Scientist: The target is a DUF1651 domain-containing protein from a Synechococcus strain: MQDRSDRAADASLHPHGGEGWLVNGEQELIVQFRPLGAAPQTQWVELRTFRWVRPHPPVPQSQRRMLRSSAIDAWQHMLKVGWRRCAAPVR

The starting binder is a nanobody: EVQLLESGGGLVQAGDSLRLSCAASGRTSTILTMGWFRQAPGKEREFVAAINLIKDSTYYADSVKGRFTISRDNAKNTVYLQMNSLKPEDTAIYYCAADLIAFDLSDFTPSNVNYWGQGTQVTVSS

This is the structural model for those sequences.
């Protein structure tokens, strides 16, 4: 059973993107968009980039921070250029 | 991976023009932003110009506005920096940079860039 707090956070942060995971198999990359802080109005989003060559688990490559508005723009355009939303990778 | 190959640097005189090229190869289809940084001796690497490859919007450092123009070819794998009215203070190593994620200027920084070229020297004599 999914925790209610997880669902509420997802709904408040996901309508336009900018939180969650995007994968691009051709680039062998997966990126986590992770808001920094507990408040719904967080200004900063951390992006964690991993190299992911199945069947191996993702390997961290880099991380960076960007403003929430920039993260949403990047997310939306990454979808347009071949990235897909995915669940968090399982180890 | 992505590889960046710069060309077009050289020695010129103040007032001259020079055009730098940066060819991207490898897995280039997901590059969102490309641009140029420069580093003069004893100084930190500084932003020069960038182009968002999705929106075709361009951004420039104040010190180069009106003199430099960033553009790209129709194939979207080569970016150019046209440098007009060159000044001695433009002397630097110019680095091509590419980022898979940066969408706005605030995100296109030396610490955030995913890929760098080797650099090309531009020297402007007075």
């Amino acid at each position: 059973m999914q925790d209610r707090s997880d669902r509420a956070a997802d709904a408040s942060l996901h309508p336009h993107g900018g939180e969650g995971w995007l994968v691009n198999g051709e680039q062998e990359l997966i990126v986590q968009f992770r808001p920094l802080g507990a408040a719904p109005q967080t200004q900063w989003v951390e992006l964690r980039t991993f190299r992911w060559v199945r069947p191996h688990p993702p390997v961290p490559q880099s991380q960076r921070r960007m403003l929430r508005s920039s993260a949403i723009d990047a997310w939306q355009h990454m979808l347009k250029v071949g990235w897909r939303r995915c669940a968090a990778p399982v180890r | 991976e992505v590889q960046l190959l710069e060309s077009g640097g050289g020695l010129v005189q103040a007032g001259d023009s020079l055009r730098l090229s940066c060819a991207a190869s490898g897995r280039t289809s997901t590059i969102l932003t490309m641009g140029w940084f420069r580093q003069a001796p004893g100084k930190e690497r500084e932003f020069v110009a960038a182009i968002n490859l999705i929106k075709d919007s361009t951004y420039y450092a104040d010190s180069v506005k009106g003199r430099f123009t960033i553009s790209r070819d129709n194939a979207k794998n080569t970016v150019y920096l046209q440098m007009n009215s060159l000044k001695p203070e433009d002397t630097a190593i110019y680095y091509c940079a590419a980022d898979l994620i940066a969408f706005d200027l605030s995100d296109f920084t030396p610490s955030n860039v995913n890929y760098w070229g080797q650099g090309t020297q531009v020297t402007v004599s007075s």

What does the site look like?

Colleague: It includes an acidic stretch at target E26 and E28, a strand carrying R64, and a helical face from S70 to M78. The binder's CDR1 loop meets the acidic stretch, while CDR3 spans the strand and helix. Numbering is sequential along each chain, with no antibody scheme. These binders have not been made or tested, so all structures and binding effects are predictions.

Scientist: The opening round is L100S, in CDR3, where the leucine only grazes target L29 and M78. How does it fare against the starting design?

Colleague: It is predicted to fare worse, so the start remains the incumbent, our best design so far. The variant cannot be placed confidently on the target. Leucine may supply nonpolar cover or support the loop, though its light contacts don't settle that.

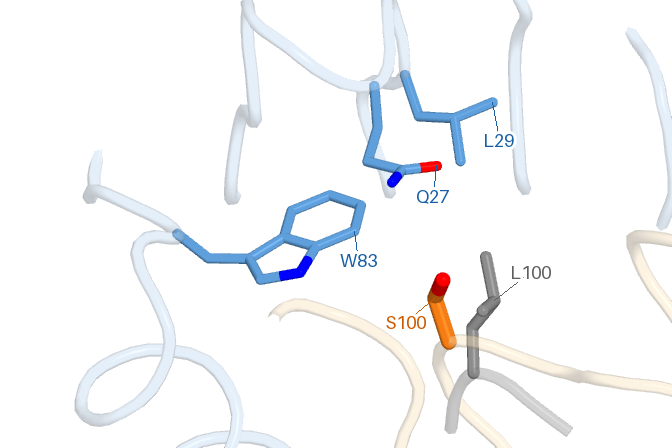
L100S is shown with the old side chain gray, the new one orange, and target Q27, L29 and W83 blue. Here and below, any dashes link polar atoms that lie close in one sampled model; the discussion ignores those that don't recur across predictions.

Scientist: Next come T30S and F103W together. In CDR1, T30 hydrogen-bonds to target Q27 and rests against Q27 and W83; in CDR3, F103 lies on target D73, A74 and H77. What is the binding consequence?

Colleague: A predicted improvement, and both substitutions carry forward. S30 hydrogen-bonds to the target's V81 backbone, and W103 extends the helix contact to S70. Binder R27 also moves its salt bridge from target E28 to E26. The larger ring plausibly covers the helix better, but this round cannot apportion credit.

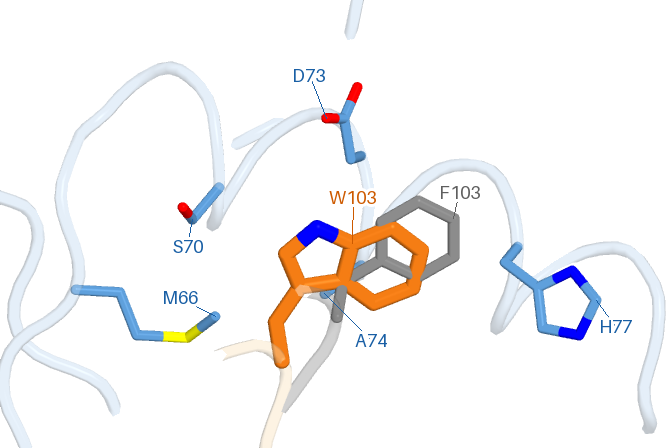
F103W is shown with target M66, S70, D73, A74 and H77.

Scientist: CDR3's N112 lies against target R64 and makes a backbone hydrogen bond with it. Does N112W gain or lose affinity?

Colleague: It loses predicted affinity and is dropped. Tryptophan keeps those contacts and adds a hydrogen bond to the target's Q63 backbone, so the contacts don't explain the loss. Its bulk may suit this polar spot poorly.

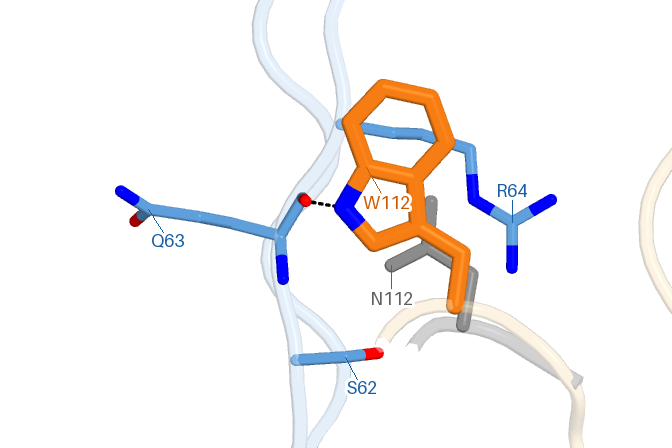
N112W is shown with target S62, Q63 and R64.

Scientist: Now R27K with L32N, both in CDR1. R27 forms a salt bridge with target E26, and L32 leans on target H77. How does the pair compare with the incumbent?

Colleague: It fares about equally in the predictions, so the incumbent stays. Lysine preserves the charge and the salt bridge, while N32 only brushes H77. That leucine contact may contribute little.

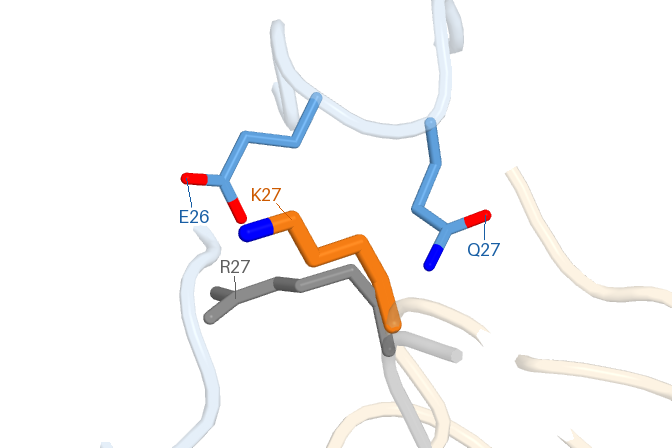
R27K is shown with target E26 and Q27.

Scientist: K55R changes a CDR2 residue with no lasting target contact, and W103F accompanies it, replacing the ring on target S70, D73, A74 and H77. What is the effect on binding?

Colleague: A computed decline, and neither is kept. F103 holds only D73 and H77, and binder D107 loses a backbone hydrogen bond to target R64. This fits the helix favoring a broader ring, although K55R could share responsibility.

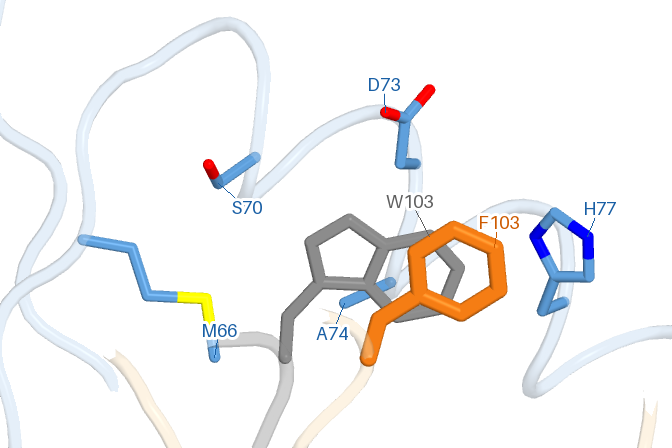
W103F is shown with target M66, S70, D73, A74 and H77.

Scientist: CDR1's S29 scarcely reaches target V81. Does S29R gain or lose affinity?

Colleague: It gains predicted affinity and becomes the incumbent. R29 forms a salt bridge with target E26 and lies against V81. Arginine probably suits both, offering a positive tip to the acid and a hydrocarbon stem to the valine.

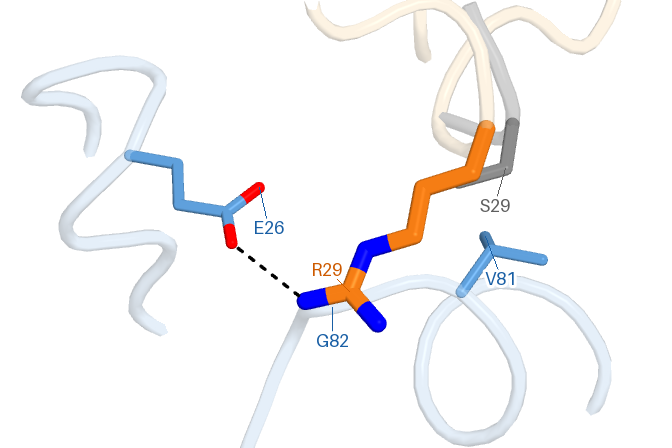
S29R is shown with target E26, V81 and G82.

Scientist: CDR3's I101 now nestles against target V31 and R64. How does I101R fare?

Colleague: Far worse, by prediction, and it is discarded. No reliable binding arrangement emerges. A long, positive side chain is probably hard to accommodate between a nonpolar valine and the target's own arginine.

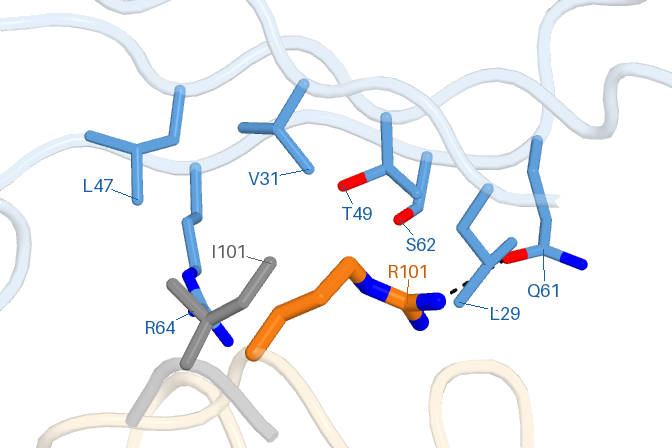
I101R is shown with target L29, V31, L47, T49, Q61, S62 and R64.

Scientist: Nearby, binder D99 forms a salt bridge with target R64. What is the consequence of D99E?

Colleague: A large predicted decline, so aspartate stays. Glutamate still makes the bridge, but binder D107 and N112 lose their backbone hydrogen bonds to R64, and D107 leaves target M66. The extra methylene may push CDR3 out of alignment with the strand.

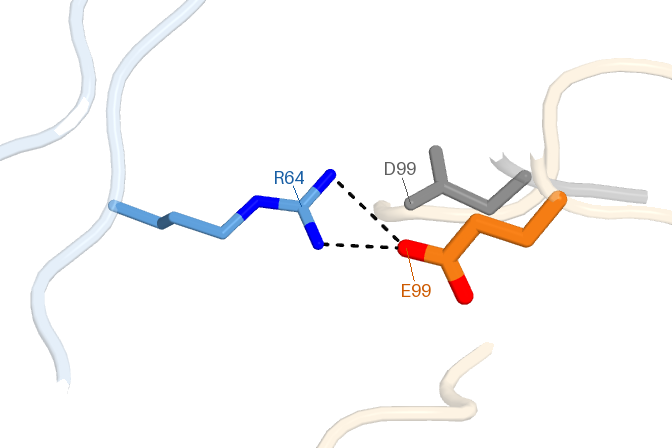
D99E is shown with target R64.

Scientist: This round pairs R27K with N112Q. R27 touches target E26 and hydrogen-bonds through its backbone to Q27; N112 has its packing and backbone bond with target R64. Is affinity gained or lost?

Colleague: Neither; predicted affinity is about unchanged, and the incumbent stands. Both replacements retain those contacts, probably because their chemistry is similar. Q112 adds a hydrogen bond to the target's Q63 backbone without evident benefit.

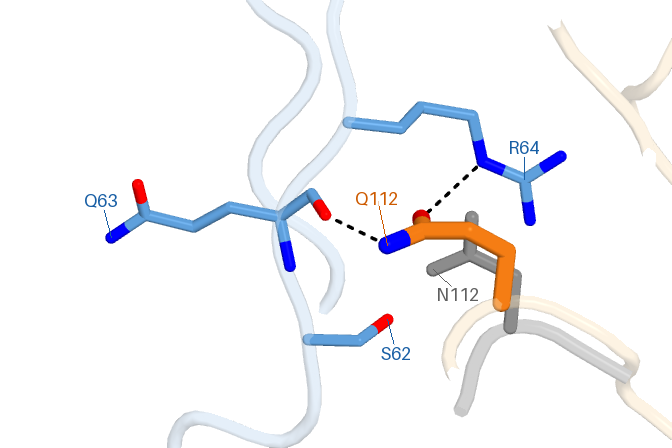
N112Q is shown with target S62, Q63 and R64.

Scientist: Back at binder D99, the salt-bridge partner of target R64, how does D99Y fare?

Colleague: It is predicted to fare far worse and is rejected. Tyrosine finds no stable target contact, and binder D107 and N112 lose the same contacts as with glutamate. Together, these substitutions suggest that both aspartate's charge and its short reach matter.

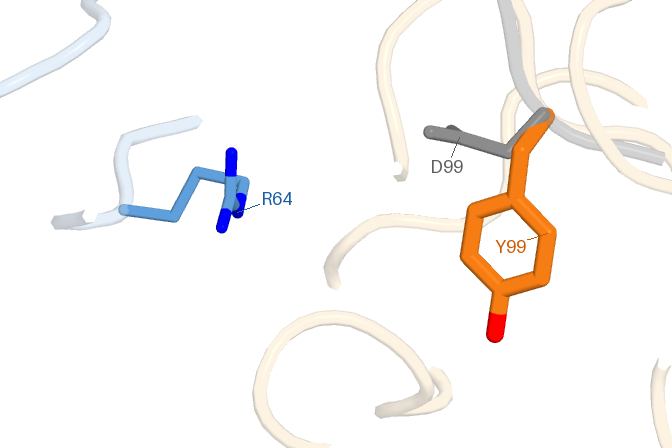
D99Y is shown with target R64.

Scientist: Next are D104Y and N112R in CDR3. D104 hydrogen-bonds to target S70, while N112 still sits against target R64. What happens to binding?

Colleague: A steep computed decline, so neither carries forward. Y104 keeps the S70 bond and touches target M66. R112 bonds to the target's Q63 backbone but puts positive charge beside R64, and binder D107 loses its backbone bond there. Repulsion is a plausible cause, though the tyrosine may also contribute.

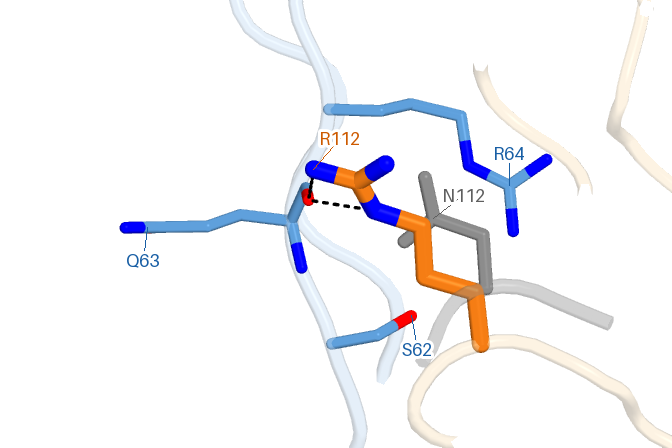
N112R is shown with target S62, Q63 and R64.

Scientist: I101T replaces the isoleucine against target V31 and R64. Does it gain or lose affinity?

Colleague: It gains modelled affinity and becomes the incumbent. T101 settles against target L47 and M78. Binder D107 and N112 give up their backbone bonds to R64, but D107 now bonds to the target's R65 backbone. Given arginine's result here, a compact, uncharged side chain may let the loop seat better.

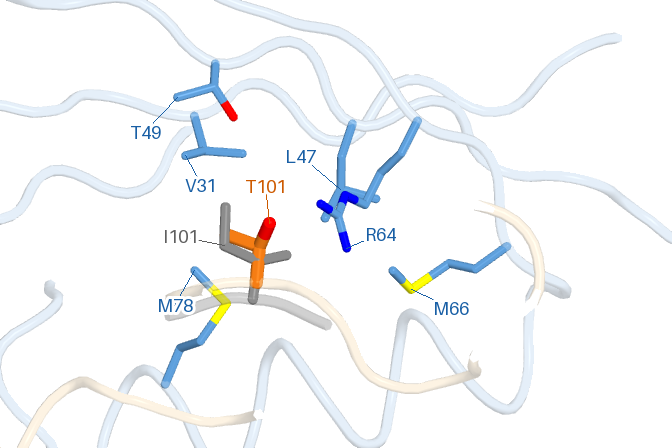
I101T is shown with target V31, L47, T49, R64, M66 and M78.

Scientist: Now T33A with N114Q. CDR1's T33 has no persistent target contact, and CDR3's N114 just skims target L29 and Q61. How does the pair fare?

Colleague: It is predicted to fare better, and both are kept. A33 still has no steady contact, while Q114 makes a backbone hydrogen bond to target R51. Binder T101 trades its packing for a hydrogen bond to target R64, and binder L32 meets target M78. The loops seem to resettle, but neither substitution can be credited alone.

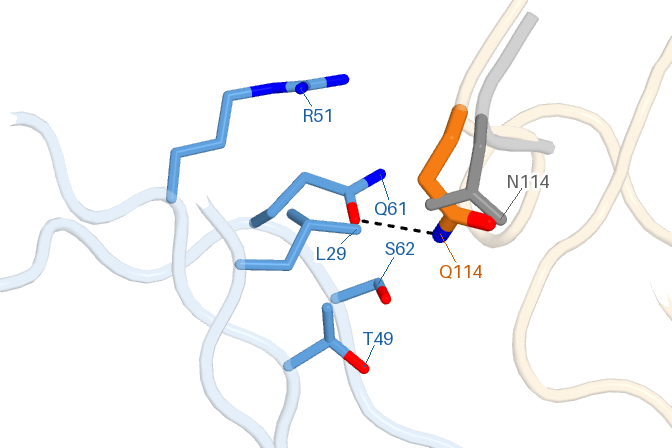
N114Q is shown with target L29, T49, R51, Q61 and S62.

Scientist: S30L comes with W103R. S30 now hydrogen-bonds to target N24 and the V81 backbone and touches Q27; W103 covers target M66, S70, D73, A74 and H77. What is the binding consequence?

Colleague: A large predicted decline, leaving the incumbent in place. The variant has no dependable placement. Leucine lacks serine's hydroxyl and arginine lacks tryptophan's broad ring, so either or both could be responsible.

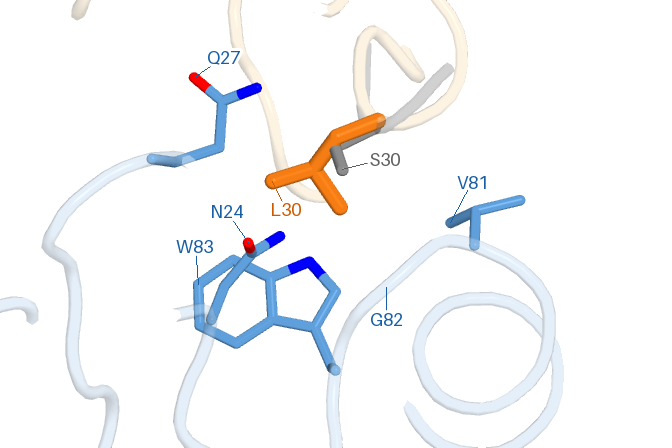
S30L is shown laid onto the earlier design's pose, with target N24, Q27, V81, G82 and W83.

Scientist: S30T alone changes that same serine, bonded to target N24 and V81. Is affinity gained or lost?

Colleague: Predicted affinity is lost, so serine stays. T30 bonds to target Q27 instead, binder R29 loses its hold on target E26 and V81, and binder R27 loses its backbone bond to Q27. Even an added methyl seems to displace CDR1, which would also fit the leucine result.

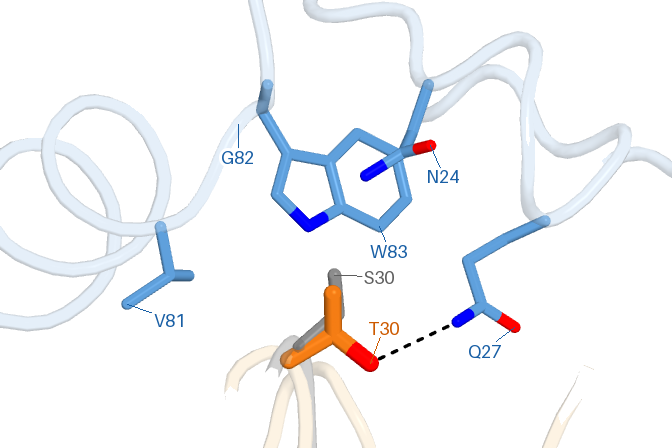
S30T is shown with target N24, Q27, V81, G82 and W83.

Scientist: Binder R27 rests on target E26, with its backbone bonded to Q27. How does R27E fare?

Colleague: About equally, as computed, and the incumbent remains. E27 keeps both contacts despite the like charge of E26, and binder Y115 comes against target Q27. As the lysine variants also suggest, the side chain here may matter less than the backbone.

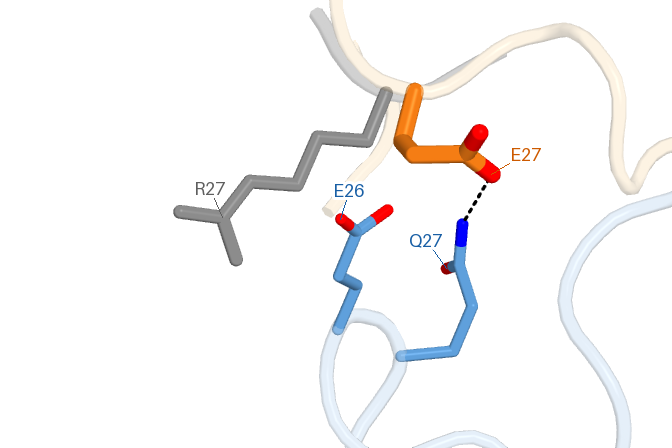
R27E is shown with target E26 and Q27.

Scientist: Which design is best overall?

Colleague: The one carrying S29R, T30S, T33A, I101T, F103W and N114Q. It is predicted to bind far better than the start, with a confidently modelled interface: EVQLLESGGGLVQAGDSLRLSCAASGRTRSILAMGWFRQAPGKEREFVAAINLIKDSTYYADSVKGRFTISRDNAKNTVYLQMNSLKPEDTAIYYCAADLTAWDLSDFTPSNVQYWGQGTQVTVSS

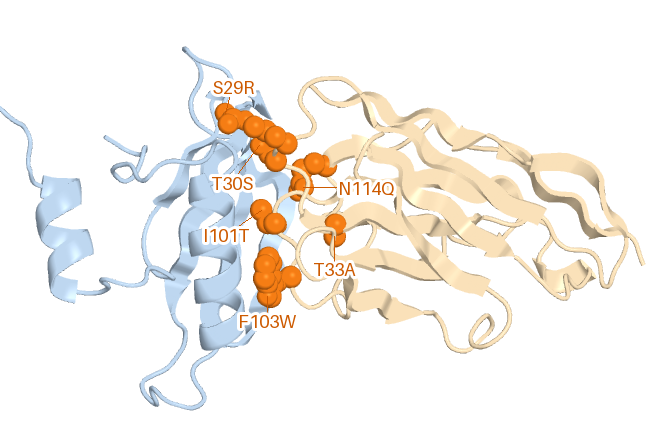
The final complex is shown with the target pale blue, the binder pale orange, and side chains that differ from the start as orange spheres.

Scientist: So what does this target want from a binder?

Colleague: The predictions favor a CDR3 fitted around target R64, with a short, acidic aspartate at binder 99, leucine retained at 100, a compact threonine at 101 and a neutral amide at 112. On the target's helix they appear to favor a broad aromatic ring at binder 103, although that position never changes alone. In CDR1 they favor arginine at 29, reaching target E26 and V81, and a small serine at 30, bonding to target N24 and the V81 backbone. Binder A33 and Q114 are supported only as a pair, and position 27 tolerates either charge.

The predictions disfavor lengthening binder 99, adding bulk at 30 or a large ring at 112, and probably placing positive charge beside target R64. An added hydrogen bond is not enough by itself, so judge each substitution by what the rest of the loop keeps or loses as well.